Biochemist: This site mixes exposed hydrophobic side chains with threonines, charged residues and a stretch of loop backbone. How does a binder cover the greasy parts while satisfying their polar neighbours? The target is a DUF5611 domain-containing protein from Thermoplasmatales, and its partner is an 84-residue minibinder.

Target sequence: MVRDYPVKRNFKTDLETLLSKCRTYDPEANARDGHIFMSVPGLKRIEIYAEGKKIFVTTETDTGYREPEKTVKIYNALIEDLTGYSAKERKKMLTK

Starting binder: SGITIEDVIKFLVFYVEDGEYEDFAIELLDKLVDSLEENAGPEDREIISEYRAIVKAIREGVKEDVIRVEVEELRRIVERRRNR

Co-folded model of the target and the binder:
């Protein structure tokens, strides 16, 4: 399933900027055909690309990793760094 | 080896207490529970059924204080089993 996230107006979404941020989480993060591929504890594969002022993210879960709360913290930090919106701000955007 | 029912319920408690109901967190929980269900015995299936009812309630916008009560009840069931 692909999740999409809005990006704040002052945040850049070019591939080089996104990849540089991703590499602070996974030094082996790489780009192919305009998509970034990386992994973090609990997610064997994360795929990221930008279109307009949105990023699009797909994940593959590592069910062998036993600390999913840490996985969510890492994922939320990554998305905040890429978009400028925290998980709390994103939750507010989705709920009434 | 791998994720356990206790791990998943601990994660659910963390999310209810910290208020992080973002779509990714719930999807991650669902993936982990799907993995557990593959080899679940009757007692695990009962816990999984309660977990899925709680997630359905979260998605339907049930108040957080109600969700917290239900999650705490499920946590106690799992803890009681662990101590048997």
């Amino acid at each position: 399933m692909v999740r999409d996230y809005p990006v704040k107006r002052n945040f850049k979404t070019d591939l080089e900027t996104l990849l540089s941020k991703c590499r602070t989480y996974d030094p082996e993060a790489n780009a192919r055909d305009g998509h970034i591929f990386m992994s973090v504890p609990g997610l064997k594969r994360i795929e990221i690309y930008a279109e307009g002022k949105k990023i699009f993210v797909t994940t593959e879960t590592d069910t062998g990793y036993r600390e999913p709360e840490k996985t969510v913290k890492i994922y939320n930090a990554l998305i905040e760094d890429l978009t400028g919106y925290s998980a709390k701000e994103r939750k507010k955007m989705l709920t009434k | 080896s791998g994720i356990t029912i206790e791990d998943v319920i601990k994660f659910l408690v963390f999310y209810v207490e910290d208020g992080e109901y973002e779509d990714f967190a719930i999807e991650l929980l669902d993936k982990l529970v799907d993995s557990l269900e593959e080899n679940a015995g009757p007692e695990d299936r009962e816990i999984i059924s309660e977990y899925r009812a709680i997630v359905k309630a979260i998605r339907e916008g049930v108040k957080e204080d109600v969700i917290r009560v239900e999650v705490e009840e499920l946590r106690r069931i799992v803890e009681r089993r662990r101590n048997r």

Structural biologist: Nothing here is measured; structures and binding effects alike are model predictions. The binder's first two helices lie against the target helix bearing Pro68, Val72 and Tyr75, with the second also reaching target Arg3, Thr61 and Thr63. Each candidate is built from and compared with the reference, the best design so far.

Biochemist: Explain what I3F with F24M does to binding.

Structural biologist: It greatly impairs predicted binding. In helix 2, binder Phe24 rests against target Arg3, Leu43, Val72 and Tyr75; flexible methionine misses Leu43. In the binder's opening loop, Phe3 reaches target Tyr65 but loses the backbone hydrogen bond to Thr63. Either swap could be responsible.

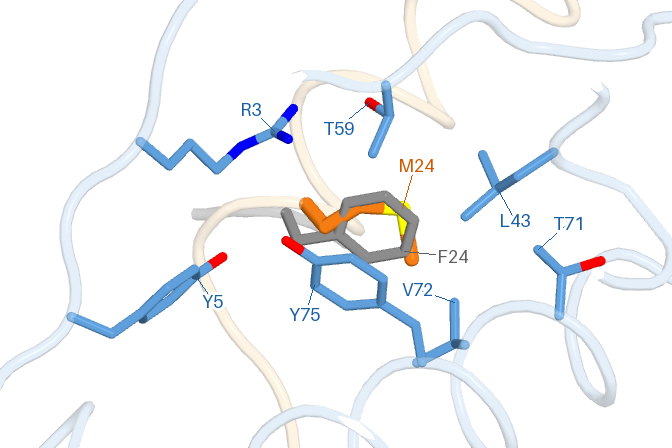
F24M beside target Arg3, Leu43, Val72 and Tyr75, with the old side chain gray, the new orange and target residues blue. The close-ups each come from a single predicted structure, whose polar contacts are dashed; the text counts only contacts that most of the models share.

Biochemist: Tell me what F24D with E64D does to affinity.

Structural biologist: It lowers predicted affinity sharply. Binder Asp24 pairs with target Arg3 and hydrogen-bonds to Tyr5, but abandons Leu43 and Val72, probably a poor trade for hydrophobic cover. In helix 4, the shorter Asp64 loses the salt bridge to target Lys91.

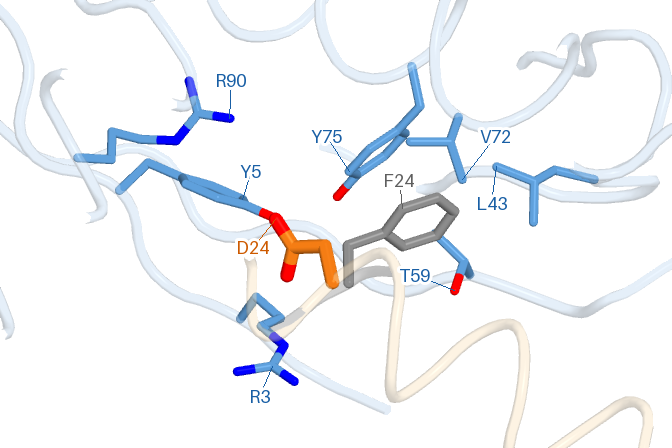
F24D among target Arg3, Tyr5, Leu43, Val72 and Tyr75.

Biochemist: Are G2Q, D7E, E20L and K31H tolerated without loss of affinity?

Structural biologist: No, much of the predicted affinity is lost. Binder Glu7 keeps the salt bridge to target Arg66, which Gln2 only grazes. Leu20 meets target Ala87, and position 31 shifts from target Thr61 to Thr63. Unchanged binder Ile3 loses its hold on Thr63, Arg66 and Pro68, suggesting a loosened opening loop.

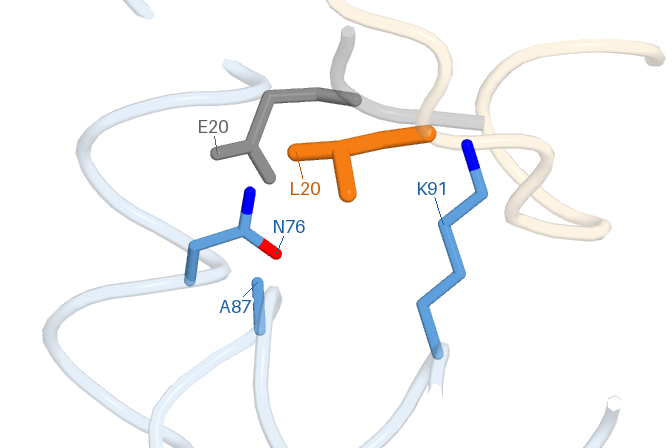
E20L near target Asn76, Ala87 and Lys91.

Biochemist: Does D23N with L32N improve recognition of the target?

Structural biologist: No, modelled recognition worsens greatly. In helix 2, binder Leu32 covers target Thr63 and Pro68; asparagine exchanges that for a hydrogen bond to Arg66, perhaps leaving nonpolar surface bare. Binder Ile3 also loses its backbone bond, while position 23 stays peripheral.

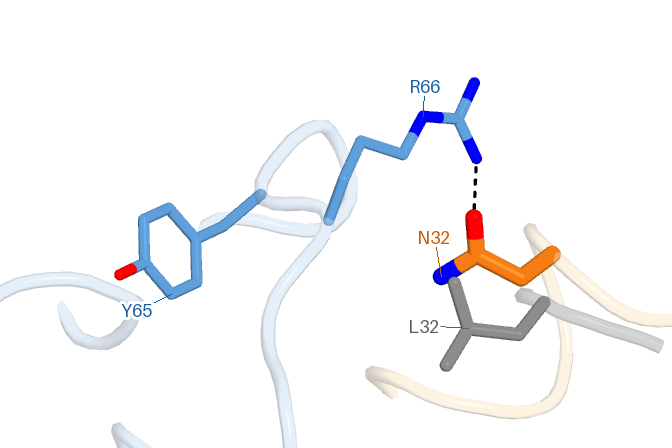
L32N near target Tyr65 and Arg66, with the old binder laid onto the new pose.

Biochemist: Would a candidate with D23E and F24Y be preferred over the reference?

Structural biologist: No, the reference is predicted to bind far better. Binder Tyr24 retains target Leu43, Val72 and Tyr75 but leaves Arg3, which Glu23 only brushes. Binder Lys31 comes off target Thr61. The added hydroxyl may fit poorly, though these modest changes hardly explain so large a drop.

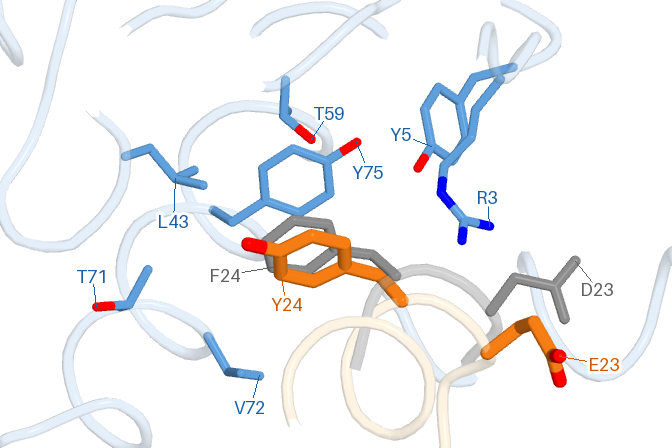
F24Y and D23E with target Arg3, Leu43, Val72 and Tyr75.

Biochemist: Explain what L32Y with R82L does to binding.

Structural biologist: It enhances predicted binding, and both swaps enter the reference. Binder Tyr32 keeps leucine's contacts with target Thr63 and Pro68, adds Thr61, and hydrogen-bonds to the backbone of Asp62 and Tyr65. A ring tipped with a hydroxyl can serve both nonpolar surface and polar backbone. That may outweigh losing binder Ile3's backbone bond and Asp7's salt bridge to target Arg66. Position 82, in helix 4, has no lasting target contact, but neither swap is tested alone.

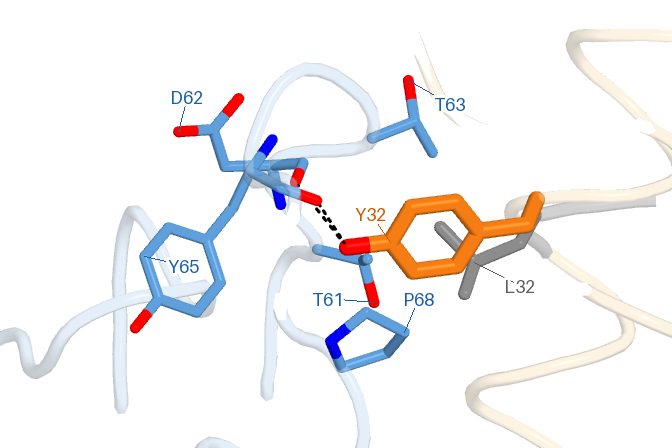
L32Y with target Thr61, Asp62, Thr63, Tyr65 and Pro68.

Biochemist: What do E20F, E22Q, Y32Q and E64M do to affinity?

Structural biologist: They lower computed affinity steeply. Binder Gln32 merely skims the target loop, without tyrosine's packing or backbone bonds, so polarity alone seems insufficient. Uncharged Met64 forfeits the salt bridge to target Lys91. Gln22 trades a hydrogen bond to target Asn76 for contact with Tyr75, and binder Phe20 stays marginal.

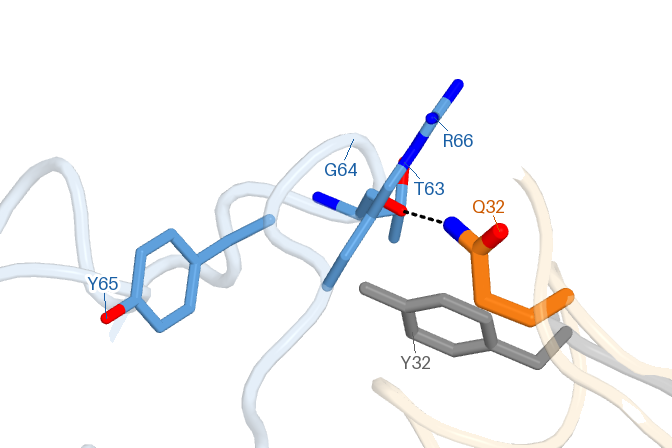
Y32Q near target Thr63, Gly64, Tyr65 and Arg66, with the old binder laid onto the new pose.

Biochemist: Are I3P, Y15F, E20K and E27Q tolerated?

Structural biologist: Yes, and predicted affinity even improves, so all four join the reference. Binder Pro3 sits against target Tyr65 and Arg66 instead of Arg66 and Pro68, possibly stiffening the opening loop. In helix 1, Phe15 keeps target Val72 and adds Glu69. In helix 2, Gln27 replaces the salt bridge to target Arg3 with a hydrogen bond and also reaches Met1. Binder Lys20 has no stable partner, and Glu64 loses its bridge to target Lys91. The gain belongs to the set.

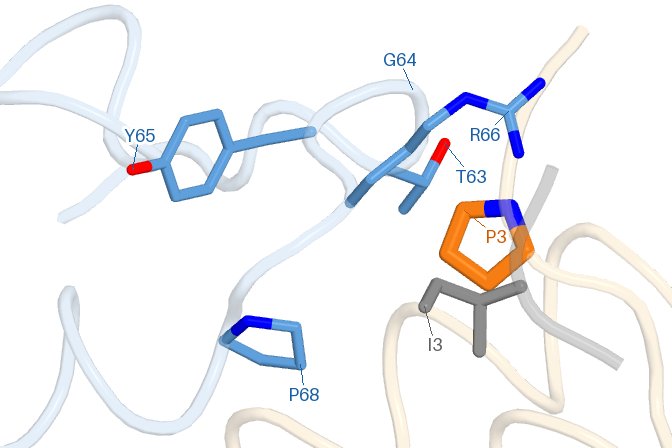
I3P beside target Tyr65, Arg66 and Pro68.

Biochemist: Do A25V, Q27L, L28F and S35V confer improved recognition?

Structural biologist: No, predicted recognition is far worse. Binder Phe28 adds target Leu43 and Val72 to leucine's Thr61, Pro68 and Thr71, but may crowd binder Phe24, which leaves target Arg3. Leu27 cannot maintain the hydrogen bond to that arginine. Both new valines keep the existing contacts.

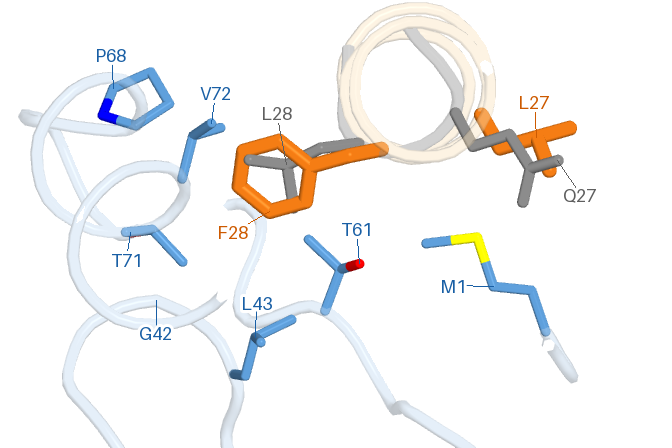
L28F and Q27L with target Met1, Leu43, Thr61, Pro68 and Val72.

Biochemist: Would D23N with F24L be preferred for engaging the target?

Structural biologist: No, the reference is expected to bind much better. Its Asp23 now forms a salt bridge with target Arg3, which neutral asparagine cannot. Binder Leu24 keeps target Val72 and Tyr75 but falls short of Arg3 and Leu43. Nearby binder Ala25, Gln27 and Leu28 also shed contacts, as though helix 2 sits less snugly.

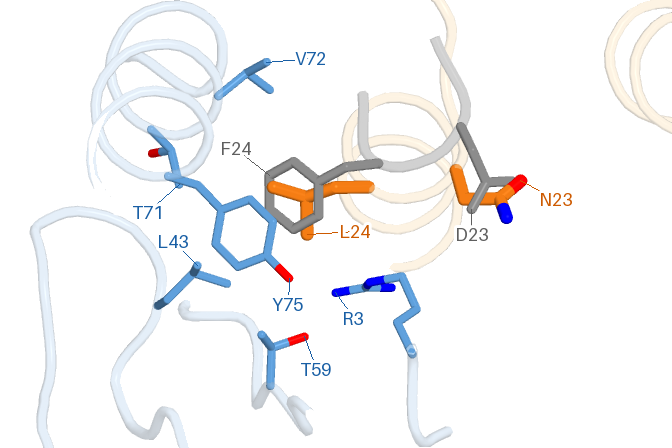
F24L and D23N with target Arg3, Leu43, Val72 and Tyr75.

Biochemist: Explain what F11W, F14L, F24Y and Y32D do to binding.

Structural biologist: They severely impair predicted binding. No reliable bound arrangement emerges, so the new contacts are unknown. In the reference, binder Phe11 meets target Pro68 and Phe14 meets target Glu69; changing them along with Phe24 and Tyr32 plausibly disturbs both contacting helices.

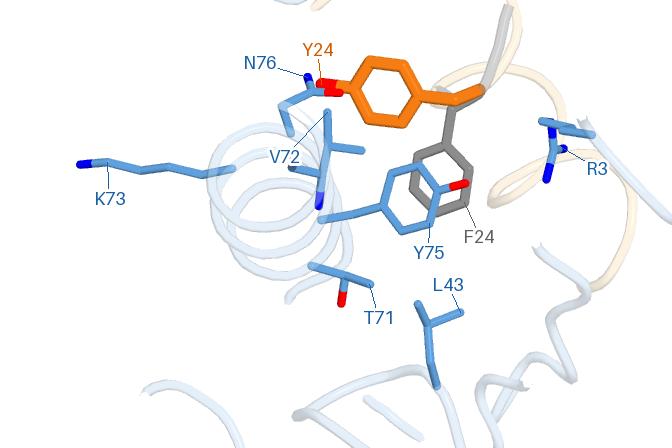
F24Y near target Arg3, Leu43, Val72 and Tyr75, with the variant laid onto the earlier design's pose.

Biochemist: Tell me what S1Q, F14Y, F24V and Y32H do to affinity.

Structural biologist: They lower modelled affinity greatly. Binder Val24 misses target Arg3 and Leu43, while His32 retains only target Thr63, without the backbone bonds. Both side chains appear too short. Gln1 loses a backbone hydrogen bond to target Arg66, and Tyr14 stays on target Glu69.

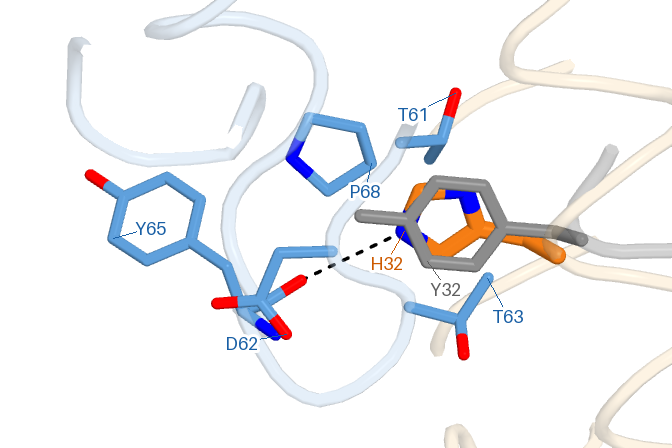
Y32H with target Thr61, Asp62, Thr63, Tyr65 and Pro68.

Biochemist: Are F24Y, A25L, K31V and S35T tolerated?

Structural biologist: No, the predicted loss is large. Binder Tyr24 this time keeps target Arg3 but misses Leu43. Leu25 scarcely meets target Val72, where alanine fits closely, and binder Leu28 leaves target Pro68, so extra bulk may displace the helix. Val31 and Thr35 preserve the contacts with the target threonines.

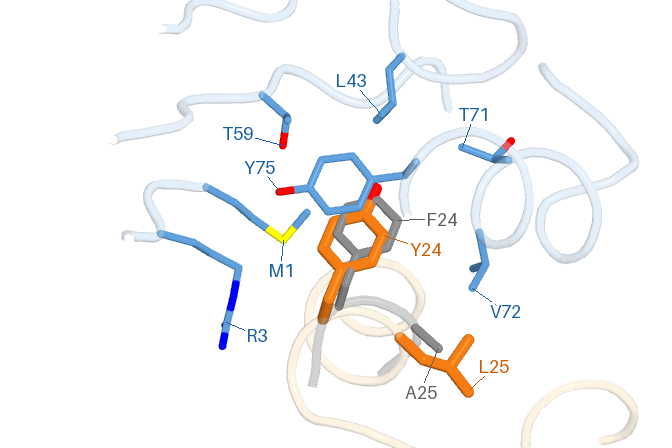
F24Y and A25L with target Arg3, Leu43, Val72 and Tyr75.

Biochemist: Do S1V, F14W, F15H and Q27L improve recognition?

Structural biologist: No, predicted recognition worsens, though less drastically. The more polar binder His15 loses target Glu69 and only grazes Val72. Leu27 gives up the packing against target Met1 and Arg3, along with the hydrogen bond. Either loss could matter, whereas binder Val1 and Trp14 retain their predecessors' contacts.

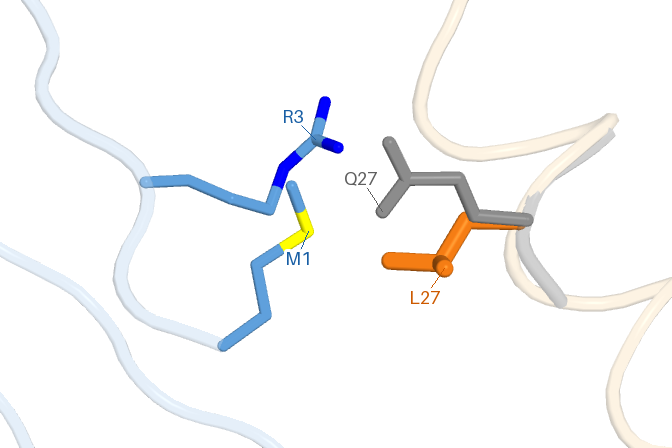
Q27L beside target Met1 and Arg3.

Biochemist: Would the candidate with G2H and I77L be preferred?

Structural biologist: No; predicted binding is about the same, so the reference stays. Binder His2 gains contact with target Gly64 and a backbone hydrogen bond to Arg66. Losses may offset this: binder Pro3 leaves target Tyr65, and Phe24 and Gln27 no longer lie against target Arg3. Position 77, in helix 4, remains unengaged.

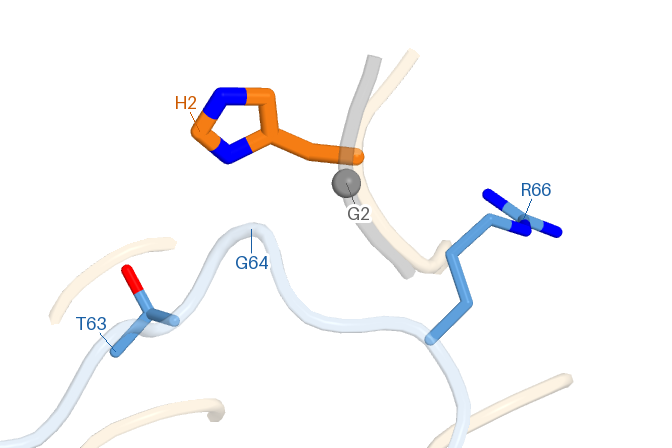
G2H near target Thr63, Gly64 and Arg66.

Biochemist: Explain what K10R with G19E does to binding.

Structural biologist: It leaves predicted binding essentially unchanged, and neither swap is kept. Binder position 10, in helix 1, has no persistent target contact with either side chain. The loop swap at 19 removes only a glancing touch with target Lys91, so little seems at stake.

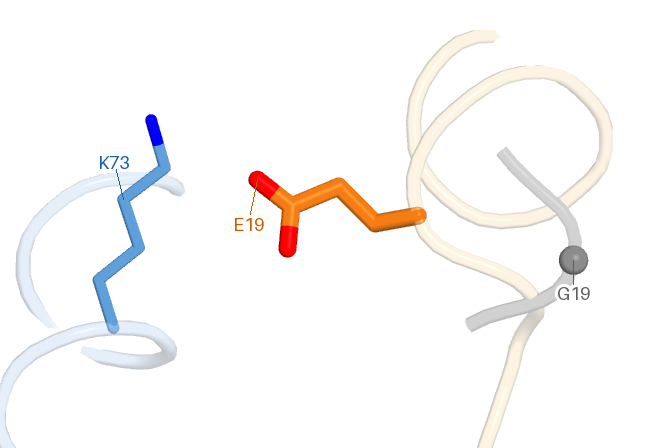
G19E with target Lys73, with the old binder laid onto the new pose.

Biochemist: Which design is best overall?

Structural biologist: The one carrying L32Y and R82L plus I3P, Y15F, E20K and E27Q. It is predicted to bind better than the start, with a confidently modelled interface.

Final binder: SGPTIEDVIKFLVFFVEDGKYEDFAIQLLDKYVDSLEENAGPEDREIISEYRAIVKAIREGVKEDVIRVEVEELRRIVERRLNR

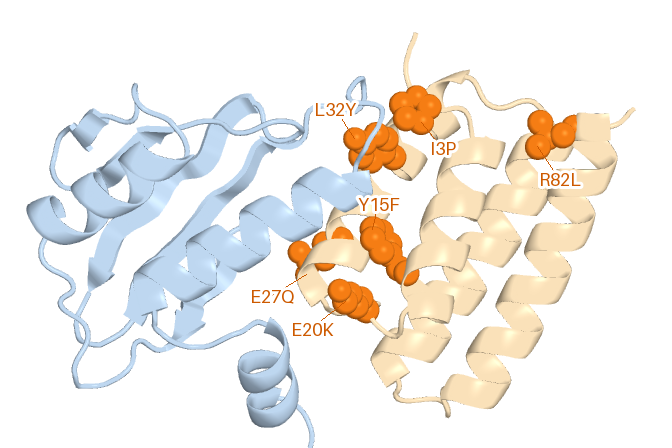
The final complex, with the target pale blue, the binder pale orange and side chains differing from the start as orange spheres.

Biochemist: So what does this target want from a binder?

Structural biologist: The predictions favor an interface centred on helix 2, with phenylalanine at 24 spanning target Arg3, Leu43, Val72 and Tyr75, and tyrosine at 32 covering target Pro68 while bonding to the loop backbone. Between them, they favor small Ala25 and medium-sized Leu28, with binder Asp23 and Gln27 as polar partners for target Arg3. Phenylalanines at 11, 14 and 15 line the target helix, and binder Pro3 rests by target Tyr65 and Arg66.

They disfavor every candidate that replaces Phe24, even with tyrosine, as well as those with smaller polar residues at 32, leucine at 27, or more bulk at 25 or 28. The binder's salt bridges from Asp7 and Glu64 appear dispensable. Because swaps always come in groups, each of these preferences remains an inference.